# Mutating a nanobody against a bacterial DUF1801 protein

A methionine in a surface loop marks this site on the target, a bacterial DUF1801 domain-containing protein. The binder is a 121-residue nanobody. All structures and binding changes here are computed predictions, not measurements.

Target sequence: MLKCNTIDEYIEQTPKDVQIILRKVRKLISELAPEASEKMAYGLATFYLNGNLVHFGAMKNHLGFYPSPSGIKAFEKELEGKYMYSKGAIQFPYDQEIPYELIGRITRFRIKENRSKD

Starting nanobody: QVQLVESGGGLVQAGGSLRLSCAASGFTVSDYQMGWYRQAPGKQRELVAAIKSDGRTSYADFVKGRFTISRGNAKNTVYLQMNSLSVEDTAVYYCATAIDRGPLGFGEFYWGQGTQVTVSS

This is the structural model for those sequences.
């Protein structure tokens, strides 16, 4: 896989079906945090707002969303029984509807956390 | 090589029970989270039950109380005990694992080939 310096480059390397999902996630996050910067970190699309905000990436069978452990903990009751998740990652299978509204709410939570670090 | 093979599906009358098995190879089932998903015709796959590496379980709202996920670590196998089945439980059932590695949990999601469960009224 070619090294990606930007989220655009990362998305372009993914299959067309996945690109649609990744562009929707990117657009959602950028609209919620217009002052956030974009970068690549850990091989994932990354938004930065007073620290790492969220990461996301295309895996073979799922969208990986990485809102940090605090984001997972805050939404754990909504995740249980609906998604498989670890301490810092949620797995959204492509064969299941991607919950853009939930992604947005978790991102808003993370935005609030990062802004309060001041 | 990660491989998941489901078995135990079949035809069962409403109110009946089935036990599904998922034999895993290429990894140890107790090291990662495991789950059961299902897909009815024309519907998207949905999570039924999950078991984390530490043994904590969770269930979809529609199945809580009727189904039990468990694992047999000596056989490297995950089970789904399904009781009080109704026609709405008719679906292909898939075993799944999310093998995450590293500090961010970066990894890969794997499916089995599925086993058909058909509940007749």
């Amino acid at each position: 896989m070619l090294k990606c310096n930007t989220i655009d480059e990362y998305i372009e390397q993914t299959p067309k079906d996945v690109q649609i999902i990744l562009r929707k996630v990117r657009k959602l996050i950028s609209e919620l945090a217009p002052e956030a910067s974009e970068k690549m970190a850990y091989g994932l699309a990354t938004f930065y707002l007073n620290g790492n905000l969220v990461h996301f990436g295309a895996m073979k069978n799922h969208l990986g969303f990485y809102p940090s452990p605090s984001g997972i903990k805050a939404f754990e009751k909504e995740l249980e029984g609906k998604y498989m998740y670890s301490k810092g990652a949620i797995q959204f299978p492509y064969d299941q509807e991607i919950p853009y509204e939930l992604i947005g709410r978790i991102t808003r939570f993370r935005i609030k956390e990062n802004r309060s670090k001041d | 090589q990660v491989q998941l093979v489901e078995s135990g599906g079949g035809l069962v009358q409403a109110g009946g029970s089935l036990r599904l098995s998922c034999a895993a190879s290429g990894f140890t089932v107790s090291d990662y989270q495991m789950g059961w998903y299902r897909q009815a015709p024309g519907k998207q796959r949905e999570l039924v039950a999950a078991i984390k590496s530490d043994g904590r379980t969770s269930y979809a709202d529609f199945v809580k109380g009727r189904f039990t996920i468990s694992r047999g670590n000596a056989k490297n196998t995950v089970y789904l005990q399904m009781n009080s089945l109704s026609v709405e439980d008719t679906a292909v059932y898939y075993c799944a694992t999310a093998i995450d590695r590293g500090p961010l949990g970066f990894g890969e999601f794997y499916w089995g080939q599925g086993t058909q469960v058909t509940v007749s009224s």

Numbering runs sequentially along each chain, without an antibody scheme. At the start, binder Q33, Y37 and F109 surround that methionine, target M84, while binder Y37, F109 and W111 rest on target P93. Binder R45 and R56 form salt bridges with target D95 and E76, respectively, and CDR3 reaches across to target Y42 and Y66. Each step mutates the working design, the best so far, and is judged against it.

## Step 1: T97N

Binder T97, at the base of CDR3, grazes target M84. Given T97N, the variant is expected to fall short of the working design in binding. N97 only brushes target M84 and Q91. Binder K52 gains salt bridges to target E76 and E80 but loses its hydrogen bond to the Y85 backbone, and binder R45 loses its backbone bond and packing with target D95. The cost may lie in these indirect shifts, and T97 stays.

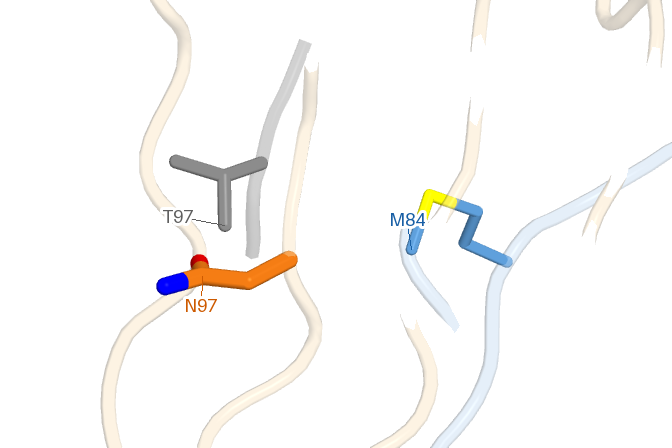
T97N beside target M84, with the old side chain gray, the new one orange and target residues blue. In every panel, a dashed line is a polar contact in that particular model; the discussion ignores those that don't recur across predictions.

## Step 2: D100E

Binder D100, in CDR3, hydrogen-bonds to target S86. For variant D100E, predicted affinity is higher than the working design's. E100 bonds to the same serine, so the contacts alone do not explain the gain. The extra methylene may let the carboxylate reach its partner with less strain. D100E is carried forward.

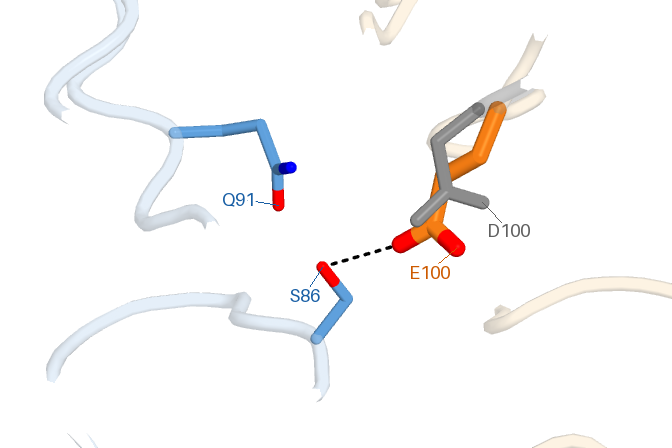
D100E with target S86 and Q91.

## Step 3: Y110V

Binder Y110, at the end of CDR3, makes only glancing contact with target N61. In the computational screen, Y110V is predicted to leave binding about unchanged. Valine touches N61 just as lightly, and binder A98 picks up packing against target M84. The aromatic ring apparently contributes little here. The working design keeps Y110.

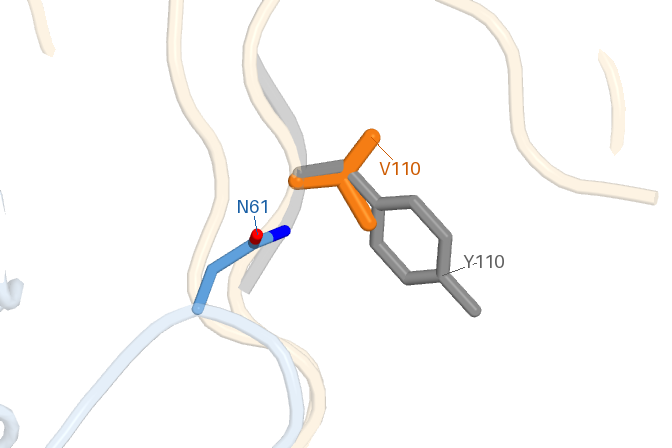
Y110V with target N61.

## Step 4: F109L

Binder F109, in CDR3, lies against target H62, M84, Q91 and P93, and its backbone hydrogen-bonds to target N61. What F109L does to modelled binding is leave it roughly as is. Leucine keeps N61, H62 and P93 but gives up M84 and Q91. New backbone hydrogen bonds, from binder R45 to target Q96 and binder G107 to target H62, may compensate. F109 stays.

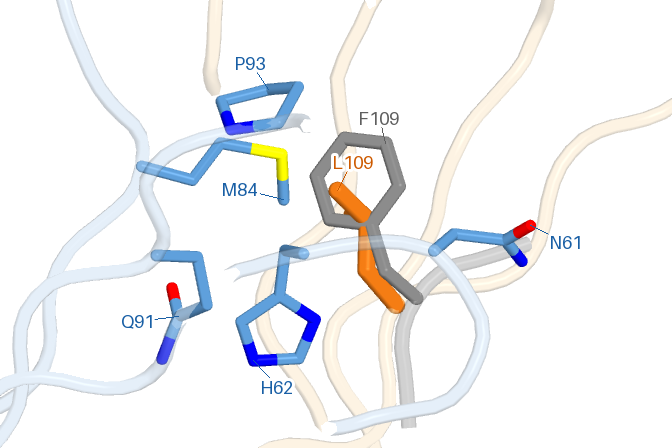
F109L among target N61, H62, M84, Q91 and P93.

## Step 5: L104I

In the working design, binder L104, in CDR3, sits against the rings of target Y42, H55 and Y66. In a word, the prediction for L104I is neutral. Isoleucine loses H55 but keeps both tyrosines, which suggests that this aromatic patch accepts more than one aliphatic shape. L104 is retained.

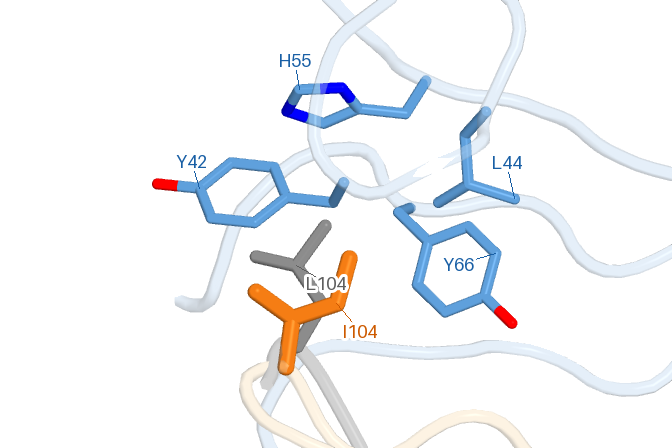
L104I with target Y42, L44, H55 and Y66.

## Step 6: F106E

Binder F106, in CDR3, starts out against target M59 but in the working design rests on target Y42, L44 and Y66. Given F106E, the variant is expected to surpass the working design in binding by a wide margin. E106 keeps only Y66 and forms no new salt bridge, so the contacts do not account for the gain. Perhaps a charged side chain suits a partly exposed position, or the loop settles better without the ring. The working design becomes D100E/F106E.

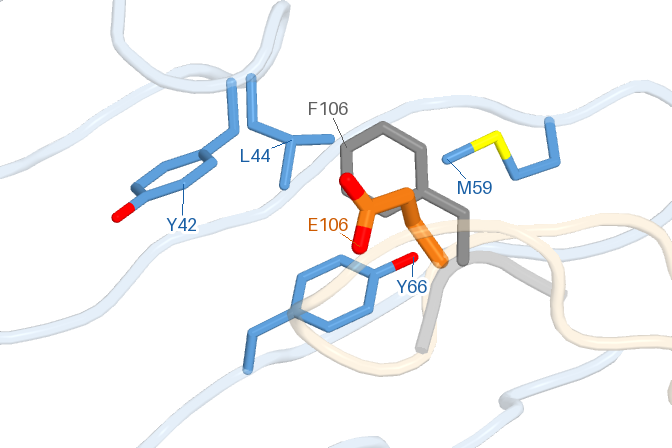
F106E with target Y42, L44, M59 and Y66.

## Step 7: G107Y

Binder G107, in CDR3, skims target M59, H62 and Y66. For variant G107Y, computed affinity is far lower than the working design's. Y107 makes a backbone hydrogen bond to target H62 and presses on target S86 and Q91. Binder E100, which bonds to both S86 and Q91 in the working design, loses both, and binder P103 leaves target Y42. The ring seems to take the glutamate's space, so G107 stays.

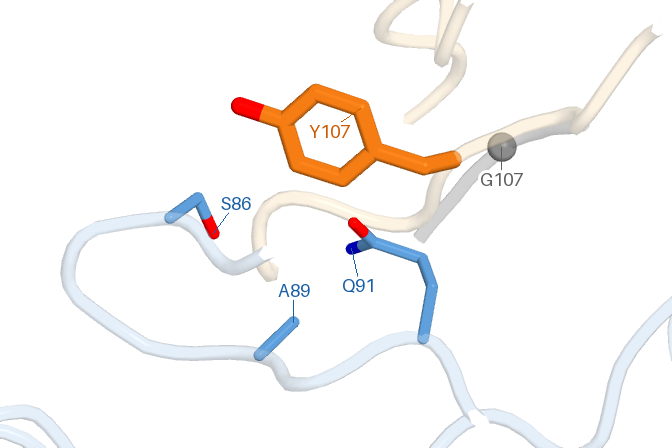
G107Y with target S86, A89 and Q91.

## Step 8: A98L

Binder A98, in CDR3, tucks against target Q91. The screen predicts that A98L weakens binding sharply. Leucine still touches Q91, but binder Q33 and E100 both lose their hydrogen bonds to it, and binder L104 comes off target Y66. The added bulk probably crowds the glutamine away from its polar partners. A98 is kept.

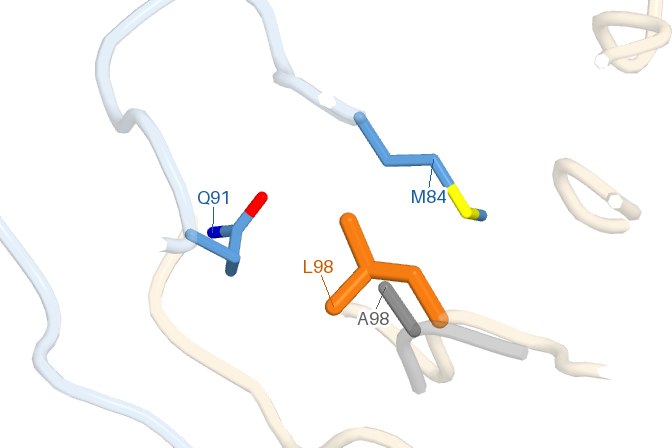
A98L with target M84 and Q91.

## Step 9: E108Y

Binder E108, in CDR3, hydrogen-bonds to the backbone of target K60. What E108Y does to predicted binding is leave it much as it is. Tyrosine gives up that bond and leans on target M59, apparently an even trade of a polar contact for a nonpolar one. The mutation is not adopted.

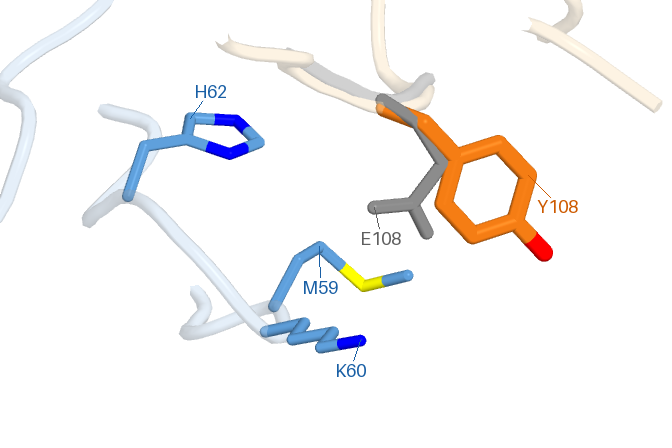
E108Y with target M59, K60 and H62.

## Step 10: Q33Y

Binder Q33, in CDR1, lies against target M84 and hydrogen-bonds to target Q91 and the Y85 backbone. Summed up briefly, the prediction for Q33Y is far worse. Y33 contacts M84 and Y85 but makes neither bond. Binder E100 also loses target Q91, and binder L104 loses target Y66, although binder K52 gains a salt bridge to target E76. A rigid phenol likely cannot stand in for an amide that donates and accepts hydrogen bonds at this spacing. Q33 stays.

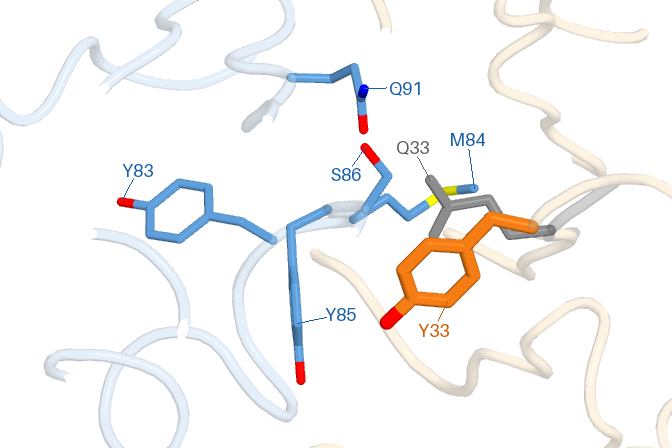
Q33Y with target Y83, M84, Y85, S86 and Q91.

## Step 11: F109Y

Binder F109 now nestles among target N61, H62, M84, Q91 and P93. Given F109Y, the variant is expected to fall far short of the working design in binding. Tyrosine keeps most of these contacts, losing only the packing against N61. Farther off, binder R45 shifts its backbone bond from target D95 to Q96, and binder W111 loses its bond to D95. Burying a hydroxyl near M84 and P93 may be the main cost. The mutation is dropped.

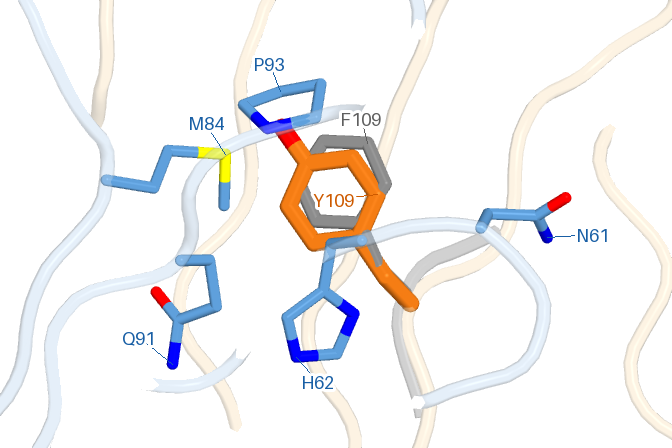
F109Y among target N61, H62, M84, Q91 and P93.

## Step 12: G107S

Binder G107 has no side chain and only faint contact with target M59, H62 and Y66. For variant G107S, predicted affinity is lower than the working design's. Serine settles against target Q91, and binder E100 again loses its bonds to target S86 and Q91. Since serine and tyrosine disrupt the same bonds, the position probably needs glycine's small size or backbone freedom. G107 remains.

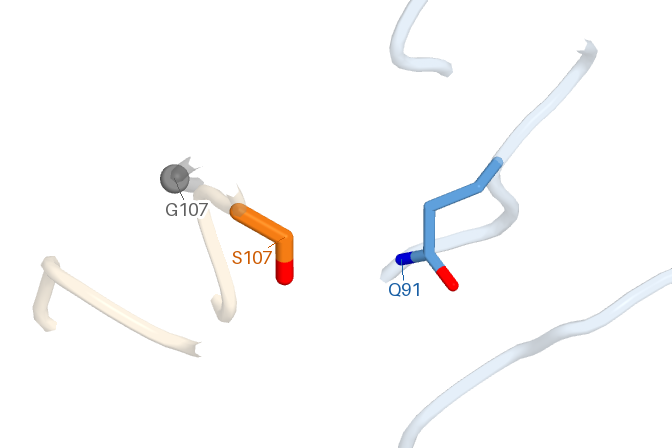
G107S with target Q91.

## Step 13: L104V

Binder L104 contacts target Y42, H55 and Y66. In the screen, L104V is predicted to leave binding essentially unchanged. Like isoleucine, valine holds both tyrosines and lets go of H55, while binder W111 loses its bond to target D95. Covering the tyrosines appears to be enough. The working design keeps leucine.

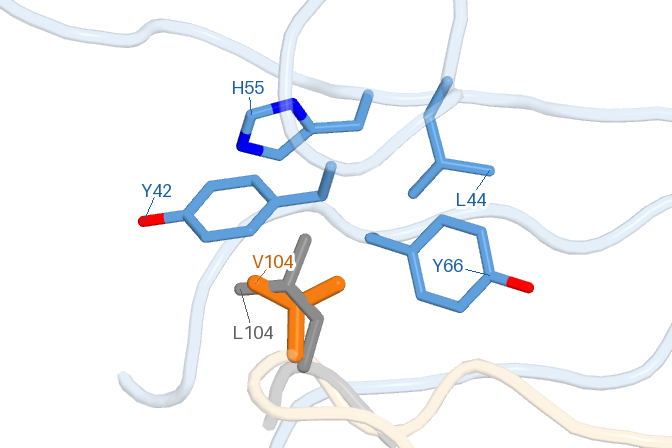
L104V with target Y42, L44, H55 and Y66.

## Step 14: G35F

Binder G35, at the end of CDR1, lies just within reach of target M84. What G35F does to computed binding is weaken it greatly. The variant cannot be placed reliably on the target, so its contacts are unknown. A phenyl ring between binder Q33 and Y37 would plausibly fill the space that M84 occupies. G35 stays.

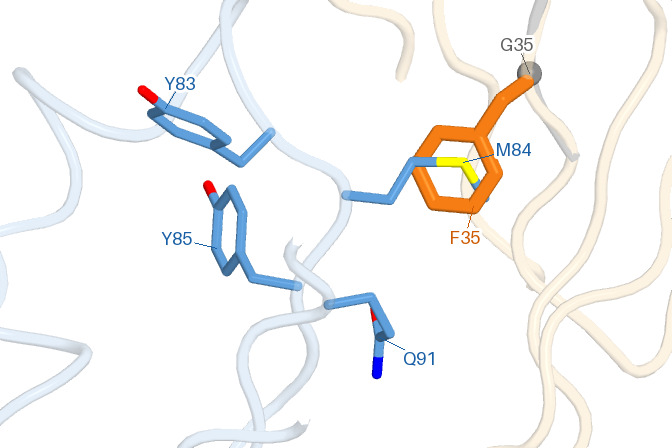
G35F laid onto the earlier design's pose, with target Y83, M84, Y85 and Q91.

## Step 15: F109L

Binder F109, touching target N61, H62, M84, Q91 and P93, is changed to leucine again, now with F106E present. In a word, the predicted effect is neutral. L109 keeps the backbone bond to N61 and contact with H62 and P93, and binder W111 loses its bond to target D95. No compensating bonds appear this time, which suggests that a smaller nonpolar side chain is adequate in itself. F109 is retained.

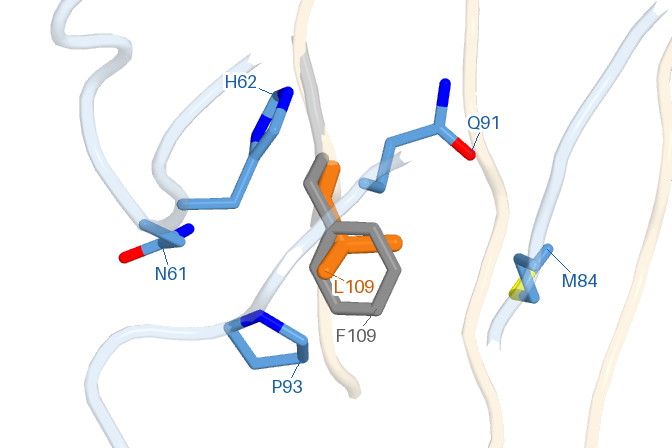
F109L with target N61, H62, M84, Q91 and P93.

## Step 16: F109R

The ring of binder F109 meets nonpolar target M84 and P93 as well as N61, H62 and Q91. Given F109R, the variant is expected to bind far more weakly than the working design. Arginine leaves M84 and P93 and hydrogen-bonds to Q91, which loses its bond with binder Q33 and its contact with binder A98. The charged group likely fits this nonpolar spot poorly and competes for the glutamine. The mutation is set aside.

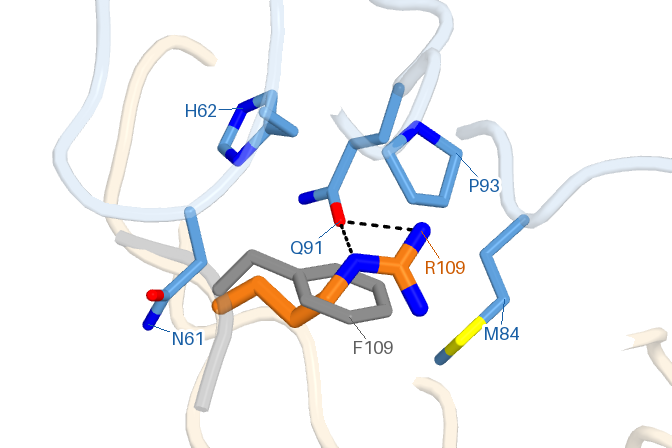
F109R among target N61, H62, M84, Q91 and P93.

## Step 17: T97Y

Binder T97 has only marginal contact with target M84. For variant T97Y, modelled affinity is lower than the working design's. Tyrosine adds no contact, while binder Q33 and E100 lose their bonds to target Q91 and binder F109 loses its packing against target N61. As with asparagine, the losses are indirect, so threonine may help to hold the base of CDR3 in shape. T97 stays.

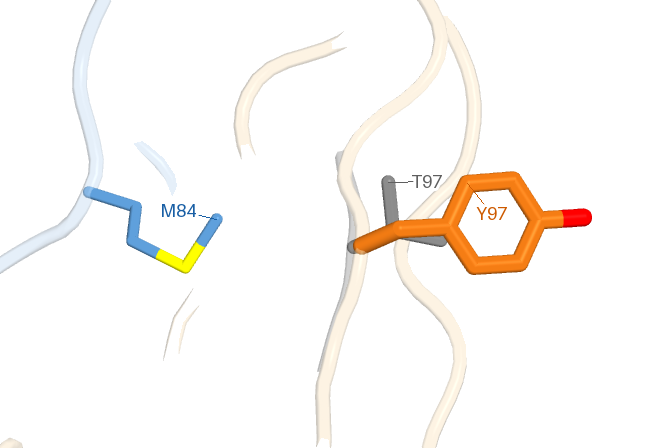
T97Y beside target M84.

## The resulting design and what the target wants

The best design overall is D100E/F106E. It is predicted to bind far better than the starting nanobody, and its interface is modelled with confidence.

Final sequence: QVQLVESGGGLVQAGGSLRLSCAASGFTVSDYQMGWYRQAPGKQRELVAAIKSDGRTSYADFVKGRFTISRGNAKNTVYLQMNSLSVEDTAVYYCATAIERGPLGEGEFYWGQGTQVTVSS

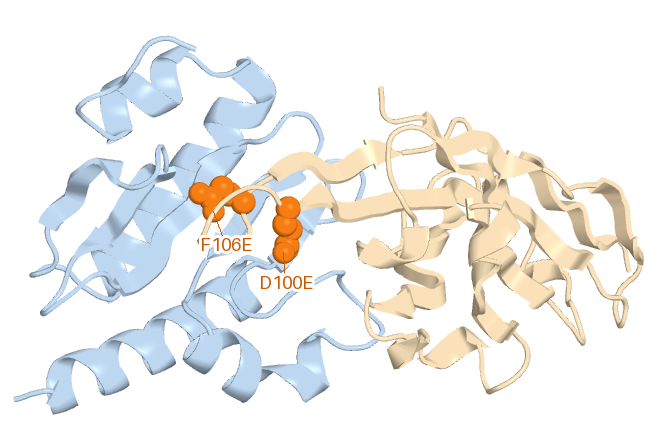
The whole final complex, with the target pale blue, the binder pale orange and the side chains of D100E/F106E as orange spheres.

The predictions favor a binder that encloses target M84 and P93 with nonpolar side chains and gives target Q91 and S86 polar partners. Binder position 109 takes phenylalanine or leucine, whereas tyrosine and arginine are strongly disfavored. The polar partners are glutamine at binder position 33 and glutamate, preferred to aspartate, at 100. Binder Y37, R45, L47, K52, R56 and W111 add further contacts, though no mutation tests them.

Along CDR3, the predictions strongly prefer glutamate to phenylalanine at 106, for reasons the contacts leave open. Leucine, isoleucine and valine serve about equally at 104 against target Y42 and Y66, and positions 108 and 110 each tolerate the one substitution tried.

What the predictions chiefly disfavor is added bulk near target M84 and Q91. Binder G35, T97, A98 and G107 make little contact themselves, yet every replacement tried lowers predicted binding, often while breaking another residue's hydrogen bonds. The favored design keeps these positions small.